# Antibody variants against a bacterial lipocalin-like domain-containing protein

The binder, an antibody Fv, covers a surface of strands and loops on a bacterial lipocalin-like domain-containing protein, where hydrophobic side chains lie among polar and charged ones. All structures and binding changes described here are computed predictions, not observations.

Target sequence: MATYYPLAAGNEWQYKQKDGSTYVNKVTAANGNEYQMHNSAANTSSTMKLEGQKYIMDALEAGNFQQWLGNDLNNGDSWEIKFKANGLDCILIMTVKDTNTTKEVEGKTYNNVLFIEAENKIVMNGTIMPLNFFTQYYYADGVGLVLTTSSAGDIHALVSYKLI

Starting antibody: VH: QITLKESGPTLVKPTQTLTLTCTFSGFSSFPIERFISWIRQPPGKALEWLALILPNNLTYNNPSLKSRLTVTKDTSKNQVVLTMTNMDPVDTATYYCARNGVYQPLKYWGQGTLVTVSS VL: DIQMTQSPSSLSTSVGDRVTITCRASQGIDKGLAWYQQKPGKAPKLLIYEASNLASGVASRFSGSGSGTDFTFTISSLQPEDVATYFCQQDDGAHSTFGQGTKLEIK

A model of the two together, with the target as the first chain:
Amino acid sequence: MATYYPLAAGNEWQYKQKDGSTYVNKVTAANGNEYQMHNSAANTSSTMKLEGQKYIMDALEAGNFQQWLGNDLNNGDSWEIKFKANGLDCILIMTVKDTNTTKEVEGKTYNNVLFIEAENKIVMNGTIMPLNFFTQYYYADGVGLVLTTSSAGDIHALVSYKLI
Amino acid sequence: QITLKESGPTLVKPTQTLTLTCTFSGFSSFPIERFISWIRQPPGKALEWLALILPNNLTYNNPSLKSRLTVTKDTSKNQVVLTMTNMDPVDTATYYCARNGVYQPLKYWGQGTLVTVSS
Amino acid sequence: DIQMTQSPSSLSTSVGDRVTITCRASQGIDKGLAWYQQKPGKAPKLLIYEASNLASGVASRFSGSGSGTDFTFTISSLQPEDVATYFCQQDDGAHSTFGQGTKLEIK
Repeated sequence: MATYYPLAAGNEWQYKQKDGSTYVNKVTAANGNEYQMHNSAANTSSTMKLEGQKYIMDALEAGNFQQWLGNDLNNGDSWEIKFKANGLDCILIMTVKDTNTTKEVEGKTYNNVLFIEAENKIVMNGTIMPLNFFTQYYYADGVGLVLTTSSAGDIHALVSYKLI
Repeated sequence: QITLKESGPTLVKPTQTLTLTCTFSGFSSFPIERFISWIRQPPGKALEWLALILPNNLTYNNPSLKSRLTVTKDTSKNQVVLTMTNMDPVDTATYYCARNGVYQPLKYWGQGTLVTVSS
Repeated sequence: DIQMTQSPSSLSTSVGDRVTITCRASQGIDKGLAWYQQKPGKAPKLLIYEASNLASGVASRFSGSGSGTDFTFTISSLQPEDVATYFCQQDDGAHSTFGQGTKLEIK
């Protein structure tokens, strides 16, 4: 069974952005199936729960736990994540594009990569409005998130990681 | 690091068109952080919101000014451009661009640029 | 469009005093209200969002409350560096309206 997001207290991932700046995502605590996550760029914390093969988190809106990821996903699987940000109702449409691809990131080749694409929408005046903005997430089995890209040319590339 | 900077002329004659450029950097993968607003402030007066541009290039203009305002985006240069036609001395103000943080509206502001409209 | 009315327009008080500024919306805006601090010659700085949430890096003496049409901004113990103009802002995600501002001074 794949493990696309290894969770243990002390695990950390360092990412480099397009402008060369770096940040760290870290698992800061574990209690049963619940893990505390910290992002150093935004200095934010959130909770990730591992329920069976599904990763349930509130990182997009505190206290709003929804499925983000799974180890048992298939090509074409799709789900919605609804959350509030900046007073707006937001919708992500997550779609699995490939369950087994290869990605070169910062000079390192990752095999067994899960590729998920998110389509961003908002609700304005009761109408769902697509933003024509897509985010690509690449998860390597046994490693975690190795690359994030977007329609706007964003790049968040894994440069180092530490797994306990 | 997230930054914004306004650039353009500091003196404009009445009836001329003002063009201001906002240059920005430091985006995350959340598209709400790419909402860019223009705000102005006449000397000693209140802030006045002018316009908003979204990642899909949809714009919302202040209704009292909407026929005079155009906002466009040049994604290749990380720039948003405000064009305001038929300038008048009452349009003298400091013009700011601003953008959202992850969860915080208008978290990041440029330093502002004072535009004086006089003959 | 939504009108935002701040009260008072100016305020002069002493270091250590509790400061209260109010903002009224012309129609219900739920909790879609922010508070900004602006010092002379500087861009506004976000203090409070969603009526009551403290922005990152902002001192805990600042707070906000309210929902619907009536909102309150409070400085629990005024400090010398809090001399500024304060603005409320309604933001529905598409359109935005600022209050006229409250100039705060130390007597």

Numbering is sequential along each chain. Initially, CDR-H1 contacts target L60, A85 and F133 and forms a salt bridge with D154, while CDR-H2 lies against target M124, M129 and L131. Each candidate is made from, and compared with, the incumbent, the best design so far.

1. Heavy-chain S29T+P55N alters a CDR-H1 serine that grazes target T148, H156 and nearby residues, and a CDR-H2 proline that grazes target L131 and F133. Predicted binding is reduced, and the starting design stays. No reliable structure emerges, so contacts cannot explain the loss.

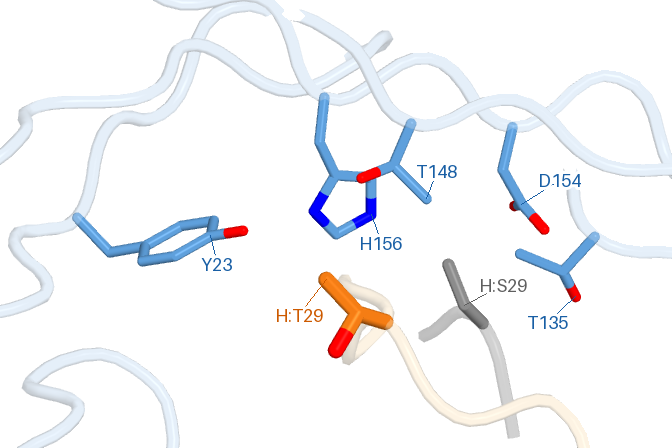
Heavy-chain S29T is shown with the old side chain gray, the new one orange, and target Y23, T135, T148, D154 and H156 blue. In every panel, a dashed line is a polar contact in that particular model; the description keeps to bonds found in a majority of the models.

2. Heavy-chain Y60R + light-chain A94V changes a CDR-H2 tyrosine resting on target M124 and a CDR-L3 alanine just reaching it. Predicted binding is essentially unchanged, and neither mutation is kept. Both new side chains contact that methionine, to no evident benefit.

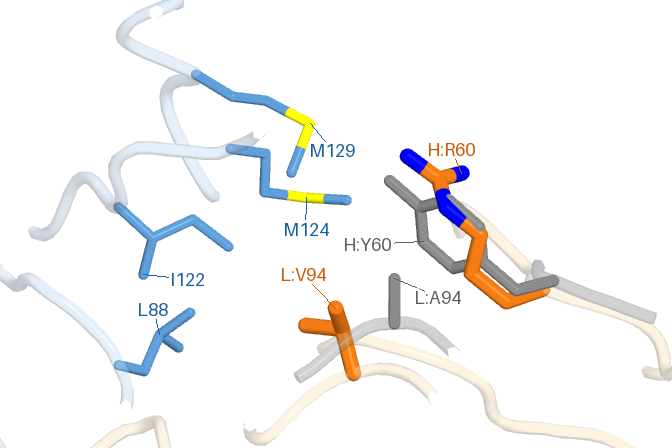
Heavy-chain Y60R + light-chain A94V appears with target L88, I122, M124 and M129.

3. Light-chain G93E replaces a CDR-L3 glycine in faint contact with target L88 and M124. Predicted binding is greatly improved, and this becomes the incumbent. The glutamate only brushes target N86 and G87, but the antibody shifts. Heavy-chain F27 gains a backbone hydrogen bond to target H156, and heavy-chain I32 reaches target F83, while some other contacts lapse. The gain probably reflects this repositioning more than any direct glutamate contact.

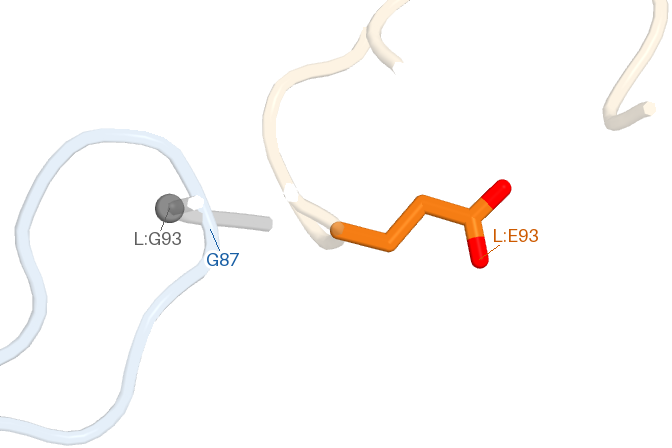
Light-chain G93E appears with target G87, the old binder overlaid on the new pose.

4. Light-chain E50D shortens an acidic CDR-L2 residue close to target E61. Predicted binding is about the same, and the incumbent stands. Aspartate leaves the like charges close together, so any repulsion presumably persists.

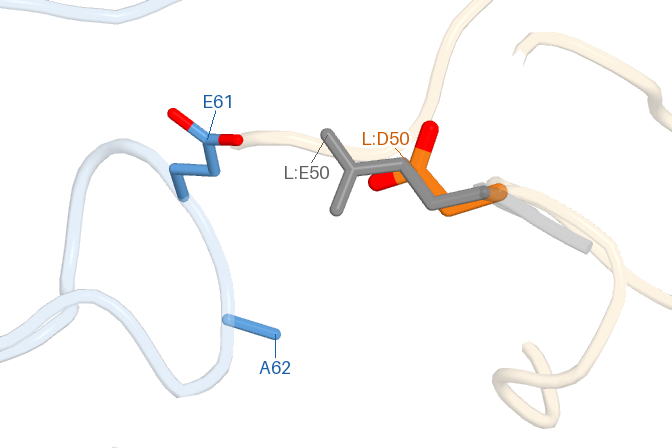
Light-chain E50D appears with target E61 and A62.

5. Heavy-chain L58K+G101S changes a CDR-H2 leucine skimming target I122 and M129 and a CDR-H3 glycine with no consistent partner. The candidate is level by the score and is set aside. The lysine lies against target M124 and the serine grazes target A42 and T44, apparently adding little overall.

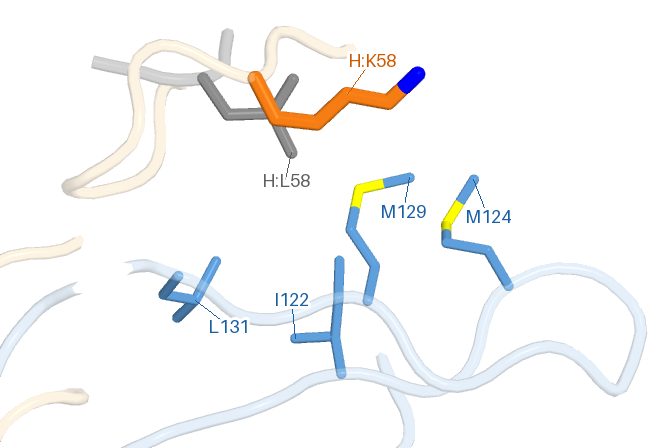
Heavy-chain L58K appears with target I122, M124, M129 and L131.

6. Heavy-chain S29L+P31A alters CDR-H1, where the serine contacts target T148 and hydrogen-bonds through its backbone to target Y137, and the proline rests on target N120 and F133. The pair is predicted to improve binding and is carried forward. Alanine preserves the proline's contacts. Leucine keeps target T148, adds H156 and moves the backbone bond to T135. Heavy-chain F27 trades its hydrogen bond for packing against target Y23, A41 and H156. Broader nonpolar contact may explain the gain, though neither mutation is isolated.

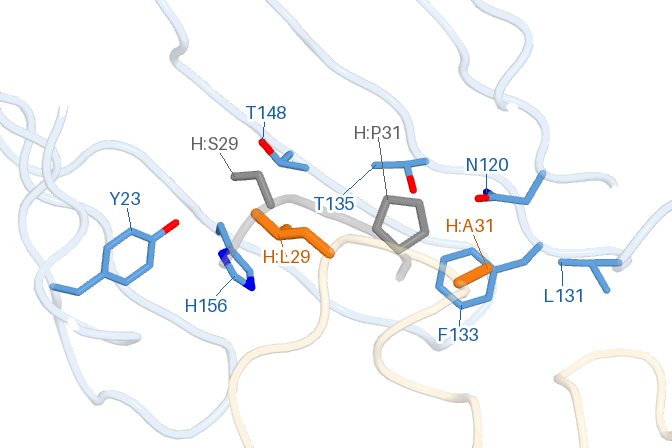
Heavy-chain S29L+P31A appears with target residues including N120, F133, T148 and H156.

7. Heavy-chain P55M + light-chain A94S replaces a proline now against target F133 and an alanine at the fringe of target N86, G87 and L88. Predicted binding is sharply reduced, and both are dropped. Methionine still meets target F133, and serine grazes target N125, but heavy-chain L52 and L54 lose target N86 and L88, respectively. The rigid proline may help shape CDR-H2.

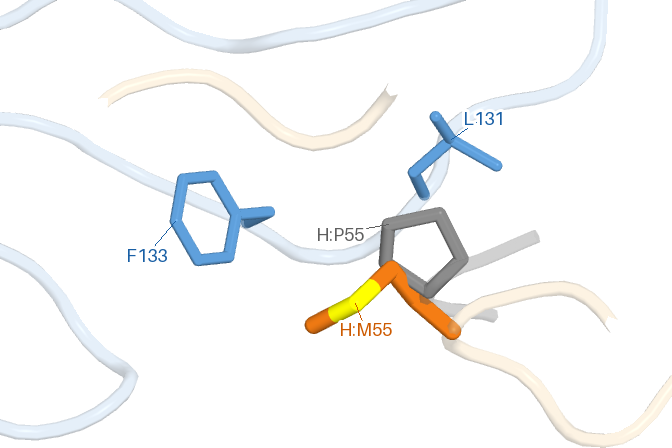
Heavy-chain P55M appears with target L131 and F133.

8. Heavy-chain F30M+L52D changes a CDR-H1 phenylalanine against target L60 and W68 and a CDR-H2 leucine against target N86. The candidate is far inferior by the score and is discarded. Methionine contacts target L60 and L92, aspartate scarcely reaches target N86, and heavy-chain F27 leaves target Y23, A41 and H156. Either losing the aromatic ring or placing a charge at a packed position could be responsible.

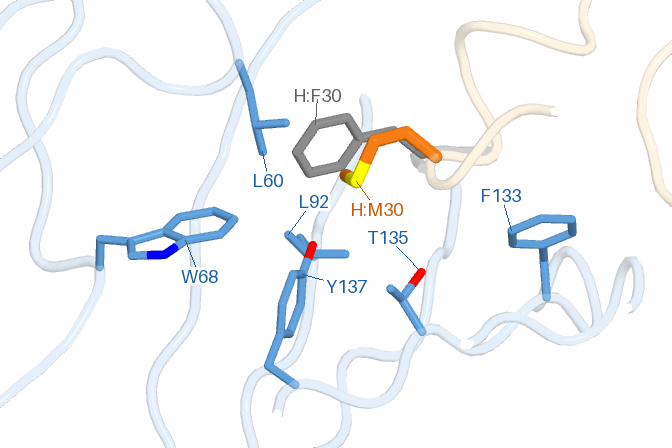
Heavy-chain F30M appears with target residues including L60, W68 and L92.

9. Heavy-chain R34V replaces the CDR-H1 arginine that lies along target F133 and A152 and pairs with D154. This is predicted to impair binding severely, so arginine stays. Valine holds no lasting contact, and the antibody shifts. A short, neutral side chain apparently supplies neither the reach nor the charge this site favors.

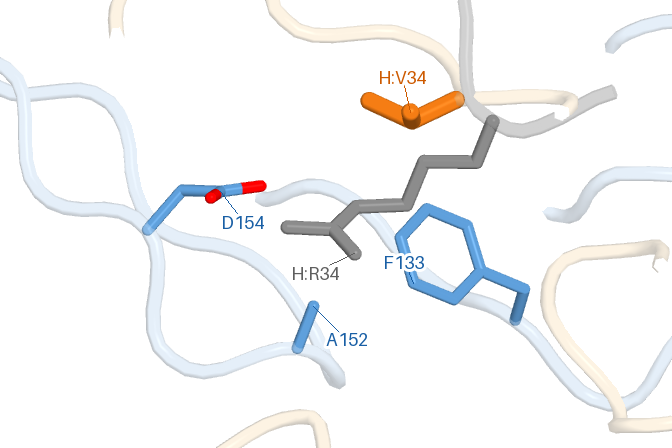
Heavy-chain R34V appears with target F133, A152 and D154.

10. Heavy-chain G101S+V102K changes the unengaged CDR-H3 glycine and a valine touching target L60. The pair is predicted to boost binding and joins the incumbent. Lysine hydrogen-bonds to the backbone of target S45 and lies against A59, while serine skims target A42 and T44. The lysine's length and polar tip offer a plausible explanation, but the serine may contribute.

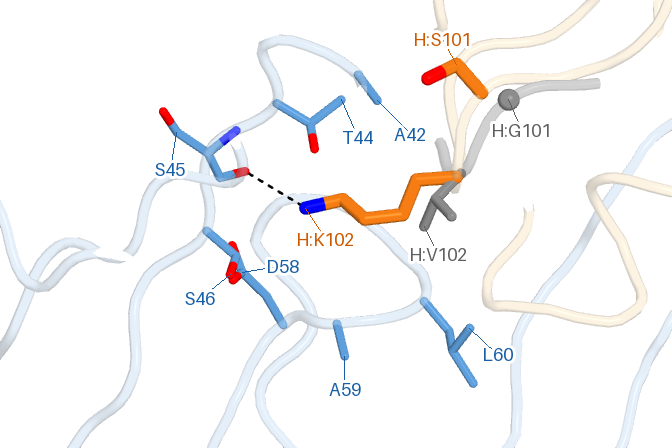
Heavy-chain G101S+V102K appears with target residues including T44, S45, A59 and L60.

11. Heavy-chain L29F+N100D alters the leucine against target H156 and a CDR-H3 asparagine hydrogen-bonded to target N86. Predicted binding is greatly reduced, and the incumbent remains. Aspartate retains the bond, but phenylalanine only grazes target Y137 and H156, and heavy-chain S28 loses its backbone bond to that histidine. The ring may fit poorly, although the added charge could also matter.

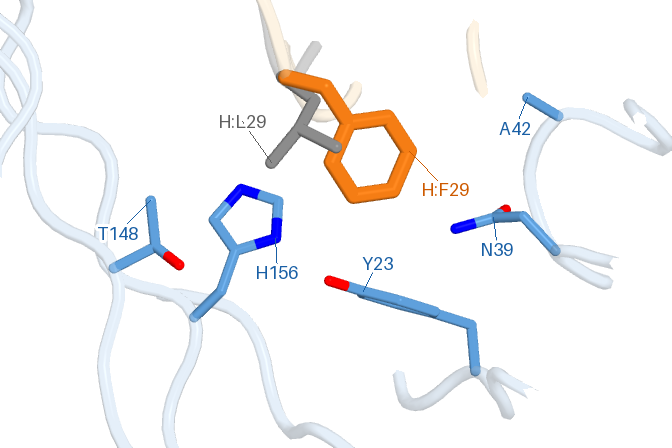
Heavy-chain L29F appears with target Y23, N39, A42, T148 and H156.

12. Heavy-chain K102G removes the side chain engaging target S45 and A59. The mutation is predicted to diminish binding strongly and is not kept. Glycine makes only glancing contact with target L60, K84 and A85. This supports a role for the lysine's contacts, though glycine may also loosen the loop.

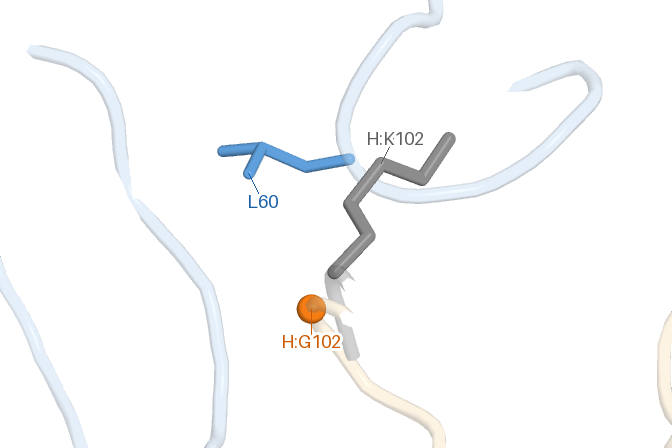
Heavy-chain K102G appears with target L60, the old binder overlaid on the new pose.

13. Heavy-chain I32P + light-chain A94L replaces a CDR-H1 isoleucine seated on target F83 and A85 and the alanine bordering target N86, G87 and L88. By the score the candidate is far inferior, and it is dropped. Leucine reaches target L88, but proline moves to target T135, and heavy-chain F27 loses target Q17, Y23 and N39. Proline's constrained backbone may distort CDR-H1, though the two effects are not separated.

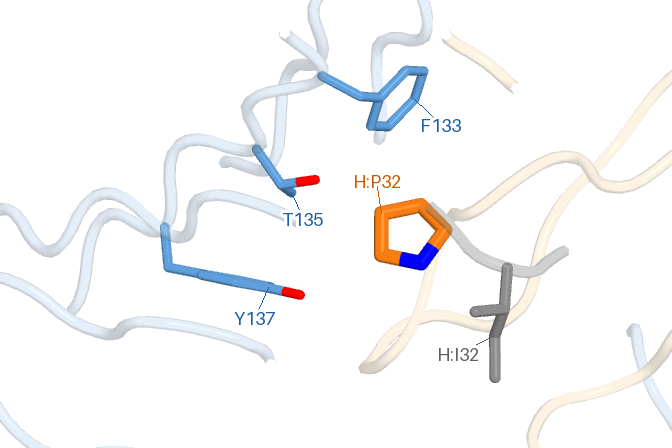
Heavy-chain I32P appears with target F133, T135 and Y137, the old binder overlaid on the new pose.

14. Heavy-chain F35V+P55L changes a CDR-H1 phenylalanine on target L131 and the proline on target F133. Predicted binding is much reduced, leaving the incumbent in place. Valine contacts target N86 and leucine keeps target F133, while heavy-chain F27 loses target Y23, N39 and A41. Every replacement of this proline accompanies a loss, consistent with a structural role, but each comes with a second mutation.

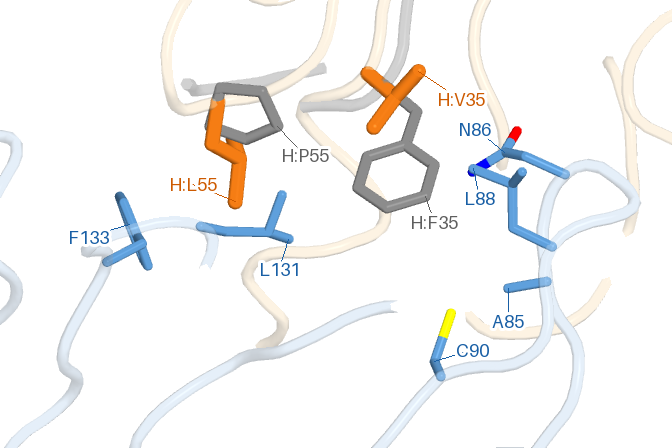
Heavy-chain F35V+P55L appears with target residues including N86, L131 and F133.

15. Heavy-chain G26Y replaces a CDR-H1 glycine lightly touching target Q17. It is predicted to impair binding greatly and is rejected. Tyrosine meets target D154, but hydrogen bonds from heavy-chain S28 to target H156 and from heavy-chain K102 to target S45 disappear. The loop may depend on glycine's small size or backbone freedom.

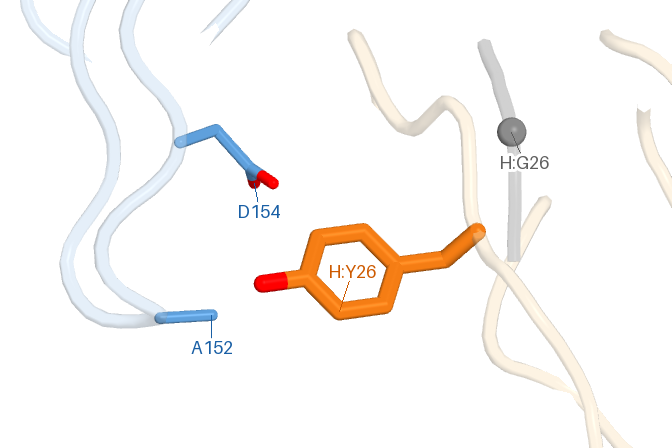
Heavy-chain G26Y appears with target A152 and D154.

The best design overall is candidate 10, carrying heavy-chain S29L+P31A+G101S+V102K and light-chain G93E. Its predicted binding is greatly improved over the start, and its interface is modelled with confidence.

Final antibody: VH: QITLKESGPTLVKPTQTLTLTCTFSGFSLFAIERFISWIRQPPGKALEWLALILPNNLTYNNPSLKSRLTVTKDTSKNQVVLTMTNMDPVDTATYYCARNSKYQPLKYWGQGTLVTVSS VL: DIQMTQSPSSLSTSVGDRVTITCRASQGIDKGLAWYQQKPGKAPKLLIYEASNLASGVASRFSGSGSGTDFTFTISSLQPEDVATYFCQQDDEAHSTFGQGTKLEIK

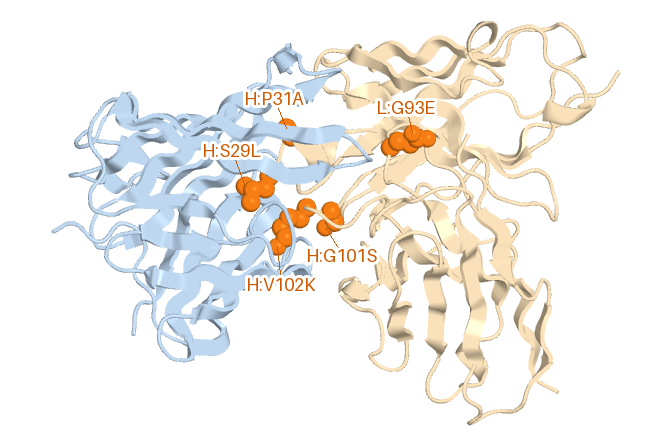
The whole final complex shows the target pale blue, the binder pale orange, and side chains that differ from the start as orange spheres.

The predictions favor an interface centered on a largely hydrophobic CDR-H1. Aromatic heavy-chain F27 sits among target Q17, Y23, N39, A41, A42 and H156. Heavy-chain L29, F30, A31 and I32 meet target H156, L60, F133 and F83, respectively, and CDR-H2 covers target L88, L131 and F133. Single mutations support two long, basic side chains: heavy-chain R34, paired with target D154, and heavy-chain K102, reaching the backbone of target S45. In CDR-L3, light-chain D91 bonds backbone to backbone with target G87, light-chain D92 forms a salt bridge with target K84, and glutamate is favored over glycine at light-chain 93, probably indirectly.

The predictions disfavor small, neutral replacements for either basic residue and a bulky ring at heavy-chain 26. Less certainly, because the evidence comes from paired mutations, they disfavor replacing heavy-chain P55 or the aromatic F30 and F35, and introducing phenylalanine at heavy-chain 29, proline at 32, or aspartate at 52 or 100.